Biochemist: Which surface does this minibinder cover? The target is a hydrolase from Sharpea, possibly just one domain of it: MYIFLDIDGVLNTYNKHPANKRSIHSAHLIMLKKLIDETQAKIILISNWKFVPAALQECKLALESCHLHLDGITKDDMVHRGQGIIDYIHDHKIQNYVILDDDCFSDYNDELKRHLVLIDARYGLRPSDLHKAYKILIDEVPA

The binder starts as: MDKDYKKMYKEILDEVLKNGKDEETIDDFREIVGEDMKSDGVDFSEEEVKEIYKIFDEKKKKLNQ

The predicted pose of the binder on its target:
Amino acid sequence: MYIFLDIDGVLNTYNKHPANKRSIHSAHLIMLKKLIDETQAKIILISNWKFVPAALQECKLALESCHLHLDGITKDDMVHRGQGIIDYIHDHKIQNYVILDDDCFSDYNDELKRHLVLIDARYGLRPSDLHKAYKILIDEVPA
Amino acid sequence: MDKDYKKMYKEILDEVLKNGKDEETIDDFREIVGEDMKSDGVDFSEEEVKEIYKIFDEKKKKLNQ
Repeated sequence: MYIFLDIDGVLNTYNKHPANKRSIHSAHLIMLKKLIDETQAKIILISNWKFVPAALQECKLALESCHLHLDGITKDDMVHRGQGIIDYIHDHKIQNYVILDDDCFSDYNDELKRHLVLIDARYGLRPSDLHKAYKILIDEVPA
Repeated sequence: MDKDYKKMYKEILDEVLKNGKDEETIDDFREIVGEDMKSDGVDFSEEEVKEIYKIFDEKKKKLNQ
């Protein structure tokens, strides 16, 4: 099971702490930790934080503070995030995945959209988002 | 696991309240939960909402002691 993880608008919010808007928030990390403990999913970074060495290191350190780690990073050009995800899925033969993103990129095809939990960037990752992500990861059909 | 979204929700709530070590984290999570309970597909009664907020208020009091 794989989680394609954005950072901005998912593990932080732009509107709550303007002077601290790039900071990763402990509440969101703890919620992410809960999802990982339930699923044992691997974490694949899709955020533009991957392009800035200092931001990437900050992401790794924040995850480590909750005993989490990045298992991989997608490769793209900042515009074609969907293609980076598609390539990663293909290269690793991924079956079960979810995308946690506050944006639906223009190259998110119908398949990627079925796996997208669209996060409200005003609030970041919420308990209802984790519930949706869990259902997508386990591929559960309602009884 | 997923027979009751309210059960999973309460488990997440409990996890953050147990591991939240400062007032800022509890305040952030309280705001997140407050907006989440207004979302479509999240169906808490007014009594359940009041109980959830009471849990946050009690946690903050303990942190300030």

Structural biologist: It covers a helical face and the adjoining loops. Target residues A27, I30, M31, P127 and L130 form a nonpolar patch, bordered by K34, E38, H131 and Y134 along binder helix 1, and by Y123, R126 and S128 along helix 2. The structures are computed, and every verdict on binding comes from a prediction about the interface, not a measurement. Each variant is compared with its parent, the best design so far.

Biochemist: What does F29→Y do to the binder?

Structural biologist: It scores below the parent. F29 lies in helix 2 against target A27, M31 and P127, whereas tyrosine keeps only A27. Its hydroxyl is probably a poor match for that greasy patch.

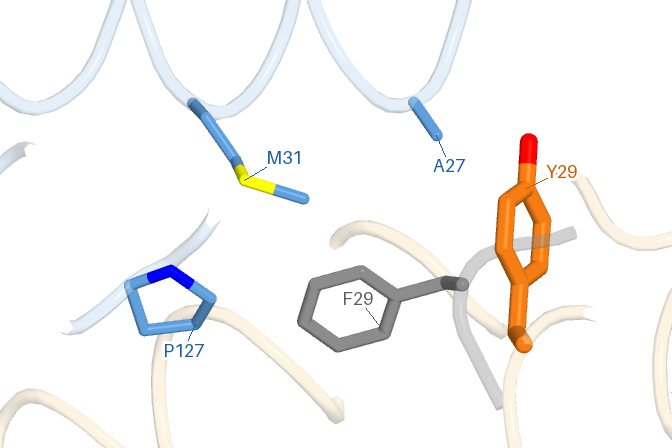
F29→Y near target A27, M31 and P127, with the old side chain gray, the new one orange and target residues blue. Only one of the repeated predictions is pictured each time, with dashes for its possible hydrogen bonds; only those that persist from model to model count as bonds in the text.

Biochemist: And E11→L, in helix 1?

Structural biologist: Predicted affinity decreases. Leucine removes a like-charge pairing with target E38 and rests against target K34, which sounds helpful. But across the interface, binder E35, D36 and S39 lose polar links to target Y123 and R126, which may outweigh the local relief.

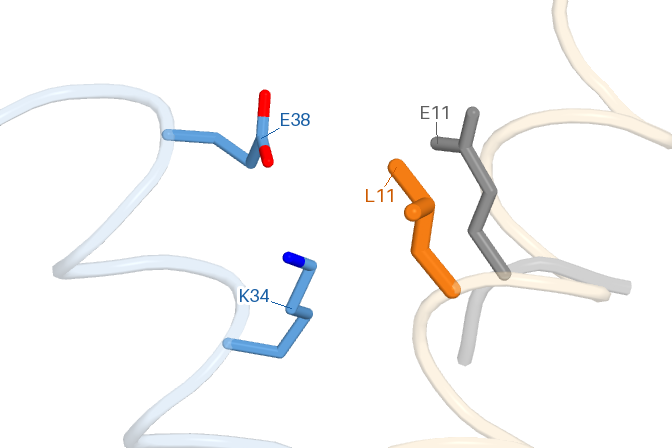
E11→L beside target K34 and E38.

Biochemist: What about E11→I?

Structural biologist: That ranks worse too, and the binder cannot be placed reliably, so there are no new contacts to interpret. Replacing the acid near target E38 with a hydrophobe is evidently not enough.

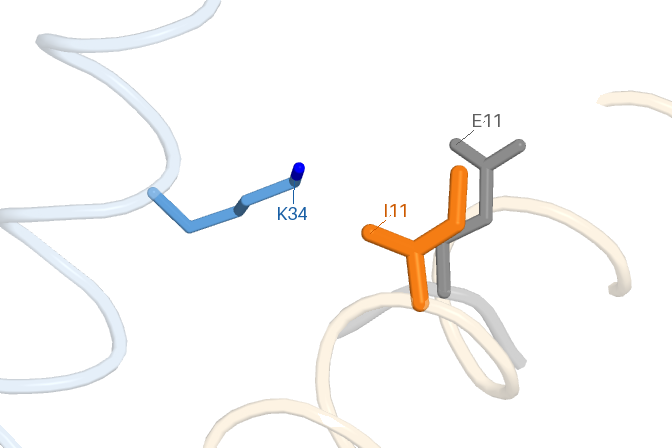
E11→I beside target K34.

Biochemist: How does E15→D/F29→H fare?

Structural biologist: It is a large predicted loss, with no trustworthy docking. In the parent, E15 leans on target K34 and F29 covers the nonpolar patch. Aspartate shortens the first and histidine makes the second more polar; either could be responsible.

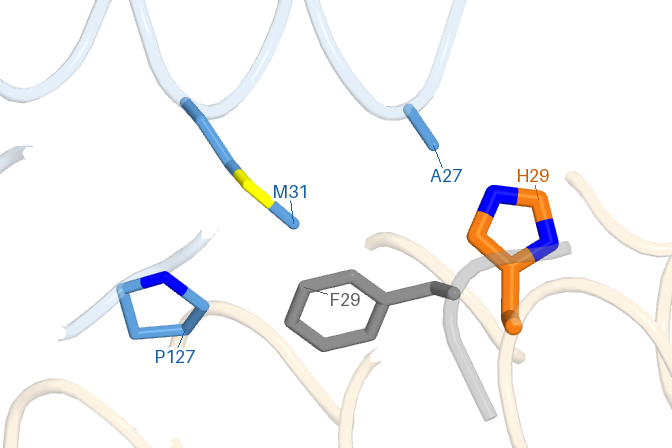
F29→H near target A27, M31 and P127.

Biochemist: What comes of M8→E/E35→L?

Structural biologist: It scores below the parent, and its placement is uncertain. M8 in helix 1 nestles among target L130, H131 and Y134, where a charge could be costly to bury. Leucine in helix 2 also cannot make E35's hydrogen bond to target Y123. The effects can't be separated.

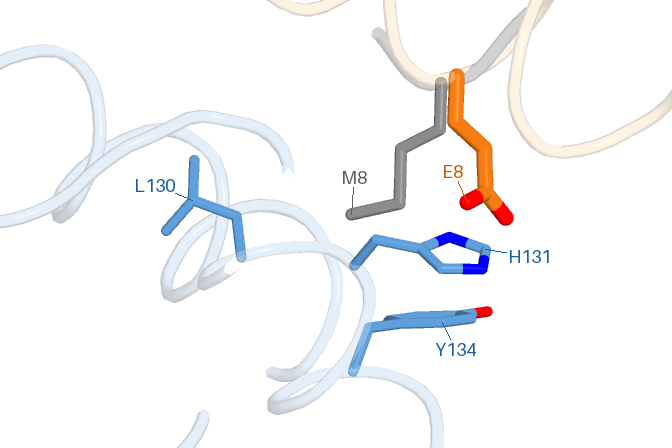
M8→E near target L130, H131 and Y134.

Biochemist: What happens with I32→L?

Structural biologist: Predicted affinity increases, and this becomes the parent. In helix 2, isoleucine touches target H28, M31 and R126; leucine keeps R126 and trades the others for Y123. Branching farther from the backbone may suit it to the tyrosine ring and the arginine's stem, and leucine generally favors helices. The gain comes even though binder T25 and S39 lose contacts.

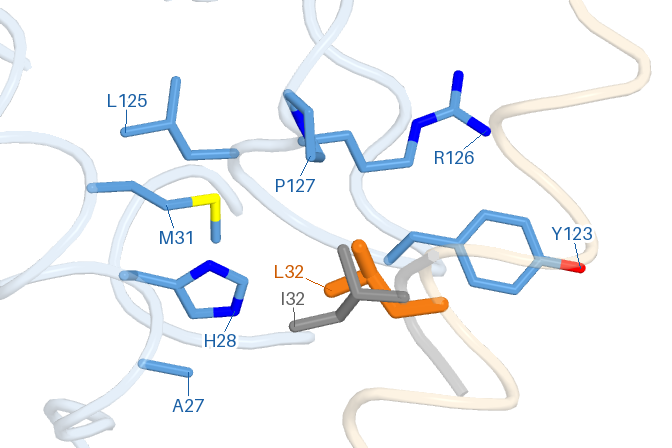
I32→L among target H28, M31, Y123 and R126.

Biochemist: With L32 in place, what of Y5→F/G20→Q?

Structural biologist: The pair ranks better, and both are carried forward. F5 in helix 1 sits against target H131 as tyrosine does, so the hydroxyl looks dispensable. In the binder's loop, glutamine grazes target S26, where glycine has no stable contact. Binder M8 and I12 also pick up target L130 and K34, respectively. Neither mutation can take the credit alone.

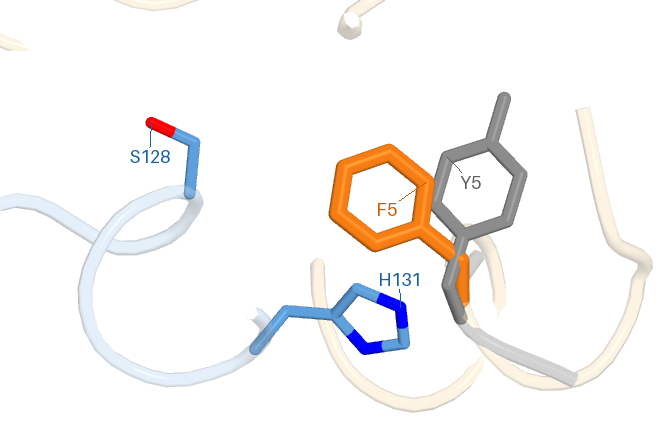
Y5→F near target S128 and H131.

Biochemist: How about V16→F/D36→L?

Structural biologist: It is predicted to be very damaging, and no dependable binding mode emerges. The parent's D36, in helix 2, forms a salt bridge with target R126 and hydrogen bonds to the side chain and backbone of S128. Leucine can do none of that. Phenylalanine may also be too bulky where V16, in helix 1, meets target A27 and I30.

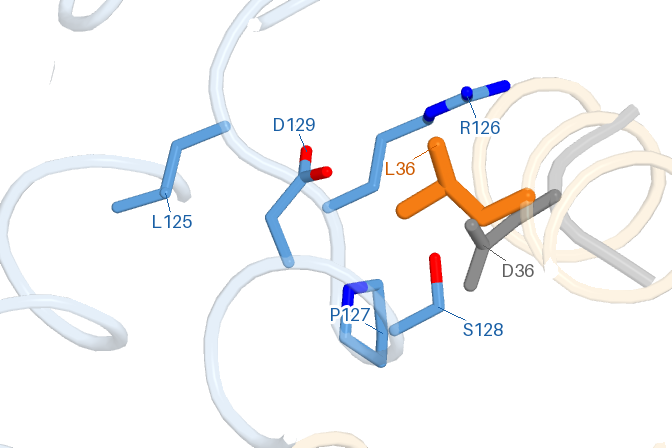
D36→L near target R126, P127 and S128, with the variant laid onto the earlier design's pose.

Biochemist: And E11→D/D36→R?

Structural biologist: That scores far below the parent, again without a credible placement. Arginine would put a positive charge by target R126, where the aspartate supplies a negative one. In this parent E11 forms a salt bridge with target K34, which a shorter acid might struggle to reach. Both are plausible costs.

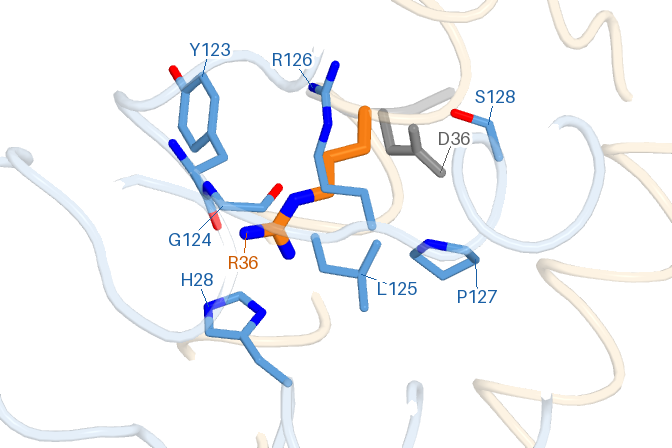
D36→R near target Y123, R126 and S128, with the variant laid onto the earlier design's pose.

Biochemist: What does D28→I give?

Structural biologist: A predicted loss. D28 in helix 2 only brushes target H17, and isoleucine finds no lasting partner, while binder I12 slips off target K34. The mutation seems to add a hydrophobic side chain with nothing to bury it against.

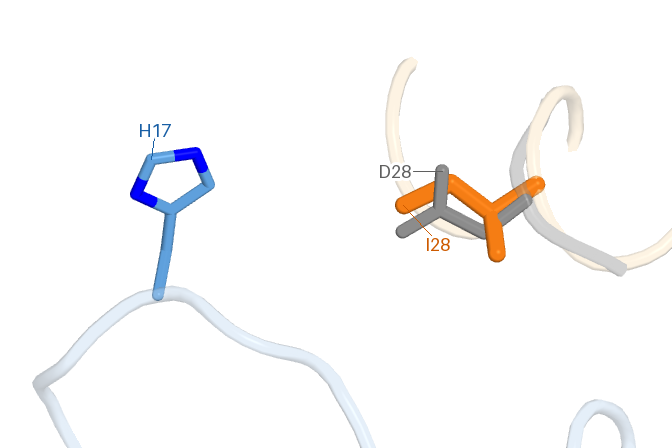
D28→I near target H17.

Biochemist: Where does I12→T/E35→I rank?

Structural biologist: About level: it is predicted to be tolerated, and the parent stays. Threonine in helix 1 keeps target M31, K34 and P127 but gives up L130, while I35 lies against target Y123 as glutamate does. Small additions, including a hydrogen bond from binder S39 to target R126, may compensate.

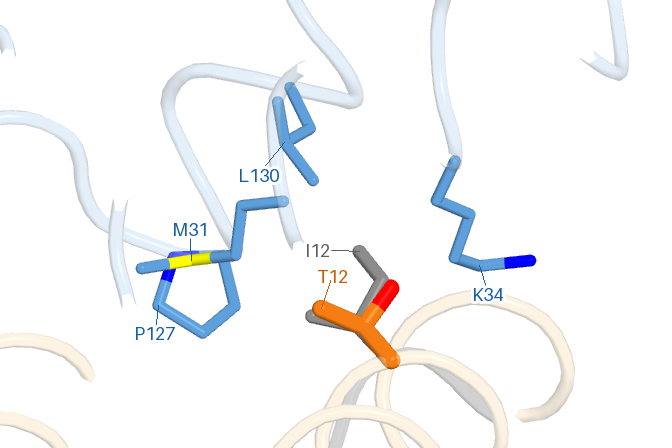
I12→T among target M31, K34, P127 and L130.

Biochemist: What is the outcome for Y9→L/D36→Y?

Structural biologist: Predicted affinity decreases sharply. In helix 1, leucine hardly reaches target P127, which Y9 rests on. Y36 meets target P127 and S128 and hydrogen bonds to H131, but the aspartate's polar links to R126 and S128 are gone. The binder shifts, and its I12 leaves target P127 and L130. The new hydrogen bond seems a poor exchange, though L9 may share the blame.

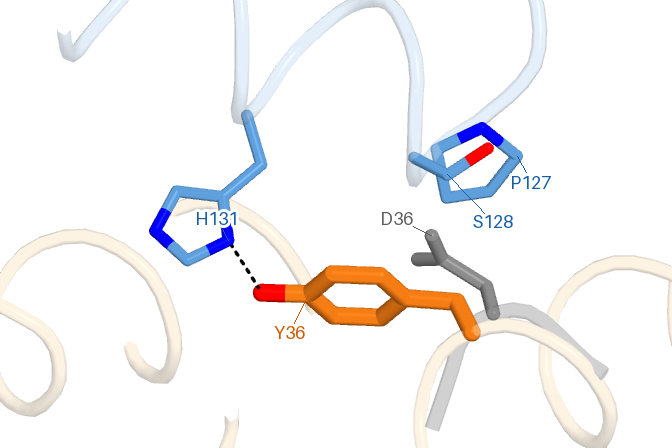
D36→Y near target P127, S128 and H131, with the old binder laid onto the new pose.

Biochemist: What about E11→K/D28→A?

Structural biologist: It ranks worse. Lysine might be expected to pair with target E38, but it merely skims the like-charged K34, and the salt bridge disappears. Alanine gives up the faint touch on target H17. The salt bridge is the more obvious cost, though this variant doesn't isolate it.

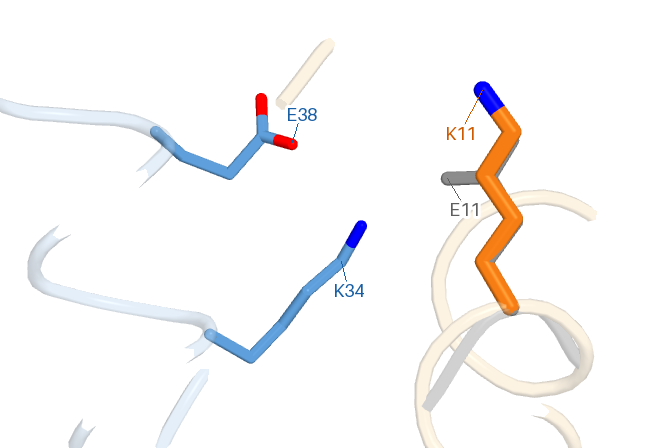
E11→K beside target K34 and E38.

Biochemist: And V16→L/E35→D?

Structural biologist: It scores far below the parent. Leucine keeps target A27 but loses I30, and binder M8 comes off target L130. D35 stays on target Y123 and even adds a salt bridge to R126. That makes disturbed packing along helix 1 the likelier cause.

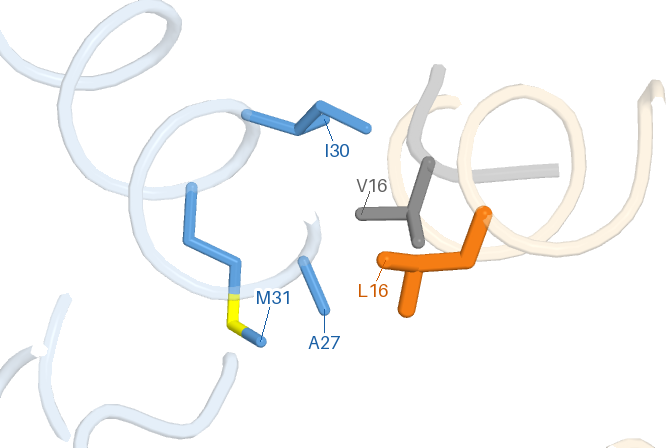
V16→L near target A27, I30 and M31.

Biochemist: How does L13→I/D28→W do?

Structural biologist: It is predicted to be advantageous and becomes the parent. Tryptophan spreads across target H17, N20, A27 and H28, a surface that aspartate scarcely reaches and isoleucine at position 28 misses. Binder F29 also gains target M31. In helix 1, I13 loses leucine's slight contact with target P127. The broad indole ring is the natural explanation, but the mutations are only seen together.

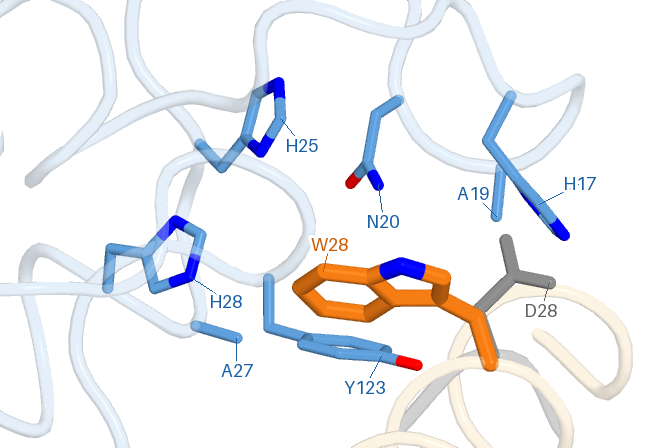
D28→W among target H17, N20, A27 and H28.

Biochemist: What does V16→Q do on that parent?

Structural biologist: It brings a large predicted loss. Glutamine keeps target A27 and I30 and adds a hydrogen bond to the A27 backbone. Yet binder M8 loses target H131 and Y134, and binder F29 loses target M31. A longer side chain here may unsettle how both helices sit.

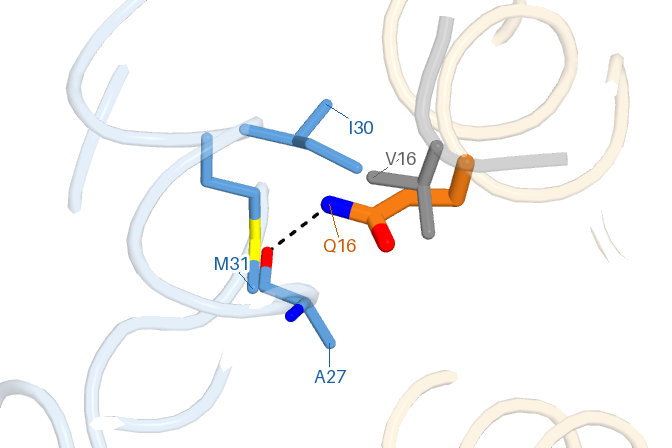
V16→Q near target A27, I30 and M31.

Biochemist: And V16→L by itself?

Structural biologist: It ranks far worse, so leucine needs no second mutation to do harm. It keeps target A27 but swaps I30 for M31. Binder M8 and I12 pick up target K34 while losing Y134 and L130, respectively. Since both polar and nonpolar replacements fare badly, I infer that valine's compact shape is what matters.

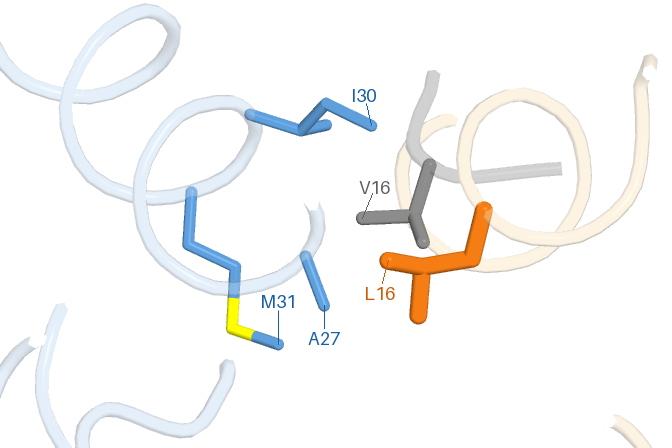
V16→L near target A27, I30 and M31.

Biochemist: Which design is best overall?

Structural biologist: The one carrying Y5→F/L13→I/G20→Q/D28→W/I32→L. It ranks far better than the start, and its interface is predicted with confidence: MDKDFKKMYKEIIDEVLKNQKDEETIDWFRELVGEDMKSDGVDFSEEEVKEIYKIFDEKKKKLNQ

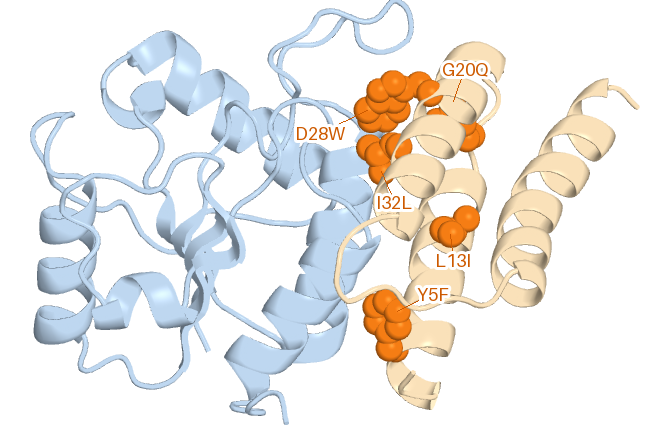
The final complex, with the target pale blue, the binder pale orange and side chains that differ from the start as orange spheres.

Biochemist: So what does this target want from a binder?

Structural biologist: Along helix 1, the predictions favor nonpolar coverage: F5 and M8 against target H131, Y9 on target P127, I12 over target M31, P127 and L130, and a compact V16 on target A27 and I30. They also favor keeping E11, which pairs with target K34 despite the nearby E38.

On helix 2, they favor a broad aromatic at position 28 toward target H17, N20 and H28, phenylalanine at 29 by target M31, and leucine at 32 against target Y123 and R126. D36 appears to be the polar anchor on target R126 and S128, although its replacements all come with a second mutation. Binder positions 12 and 35 show some latitude, accepting threonine and isoleucine together.

The changes to avoid, on these predictions, are larger side chains at binder position 16, more polar rings at 29, and giving up E11 or D36. An added hydrogen bond or salt bridge is not expected to rescue a design whose nonpolar packing is disturbed.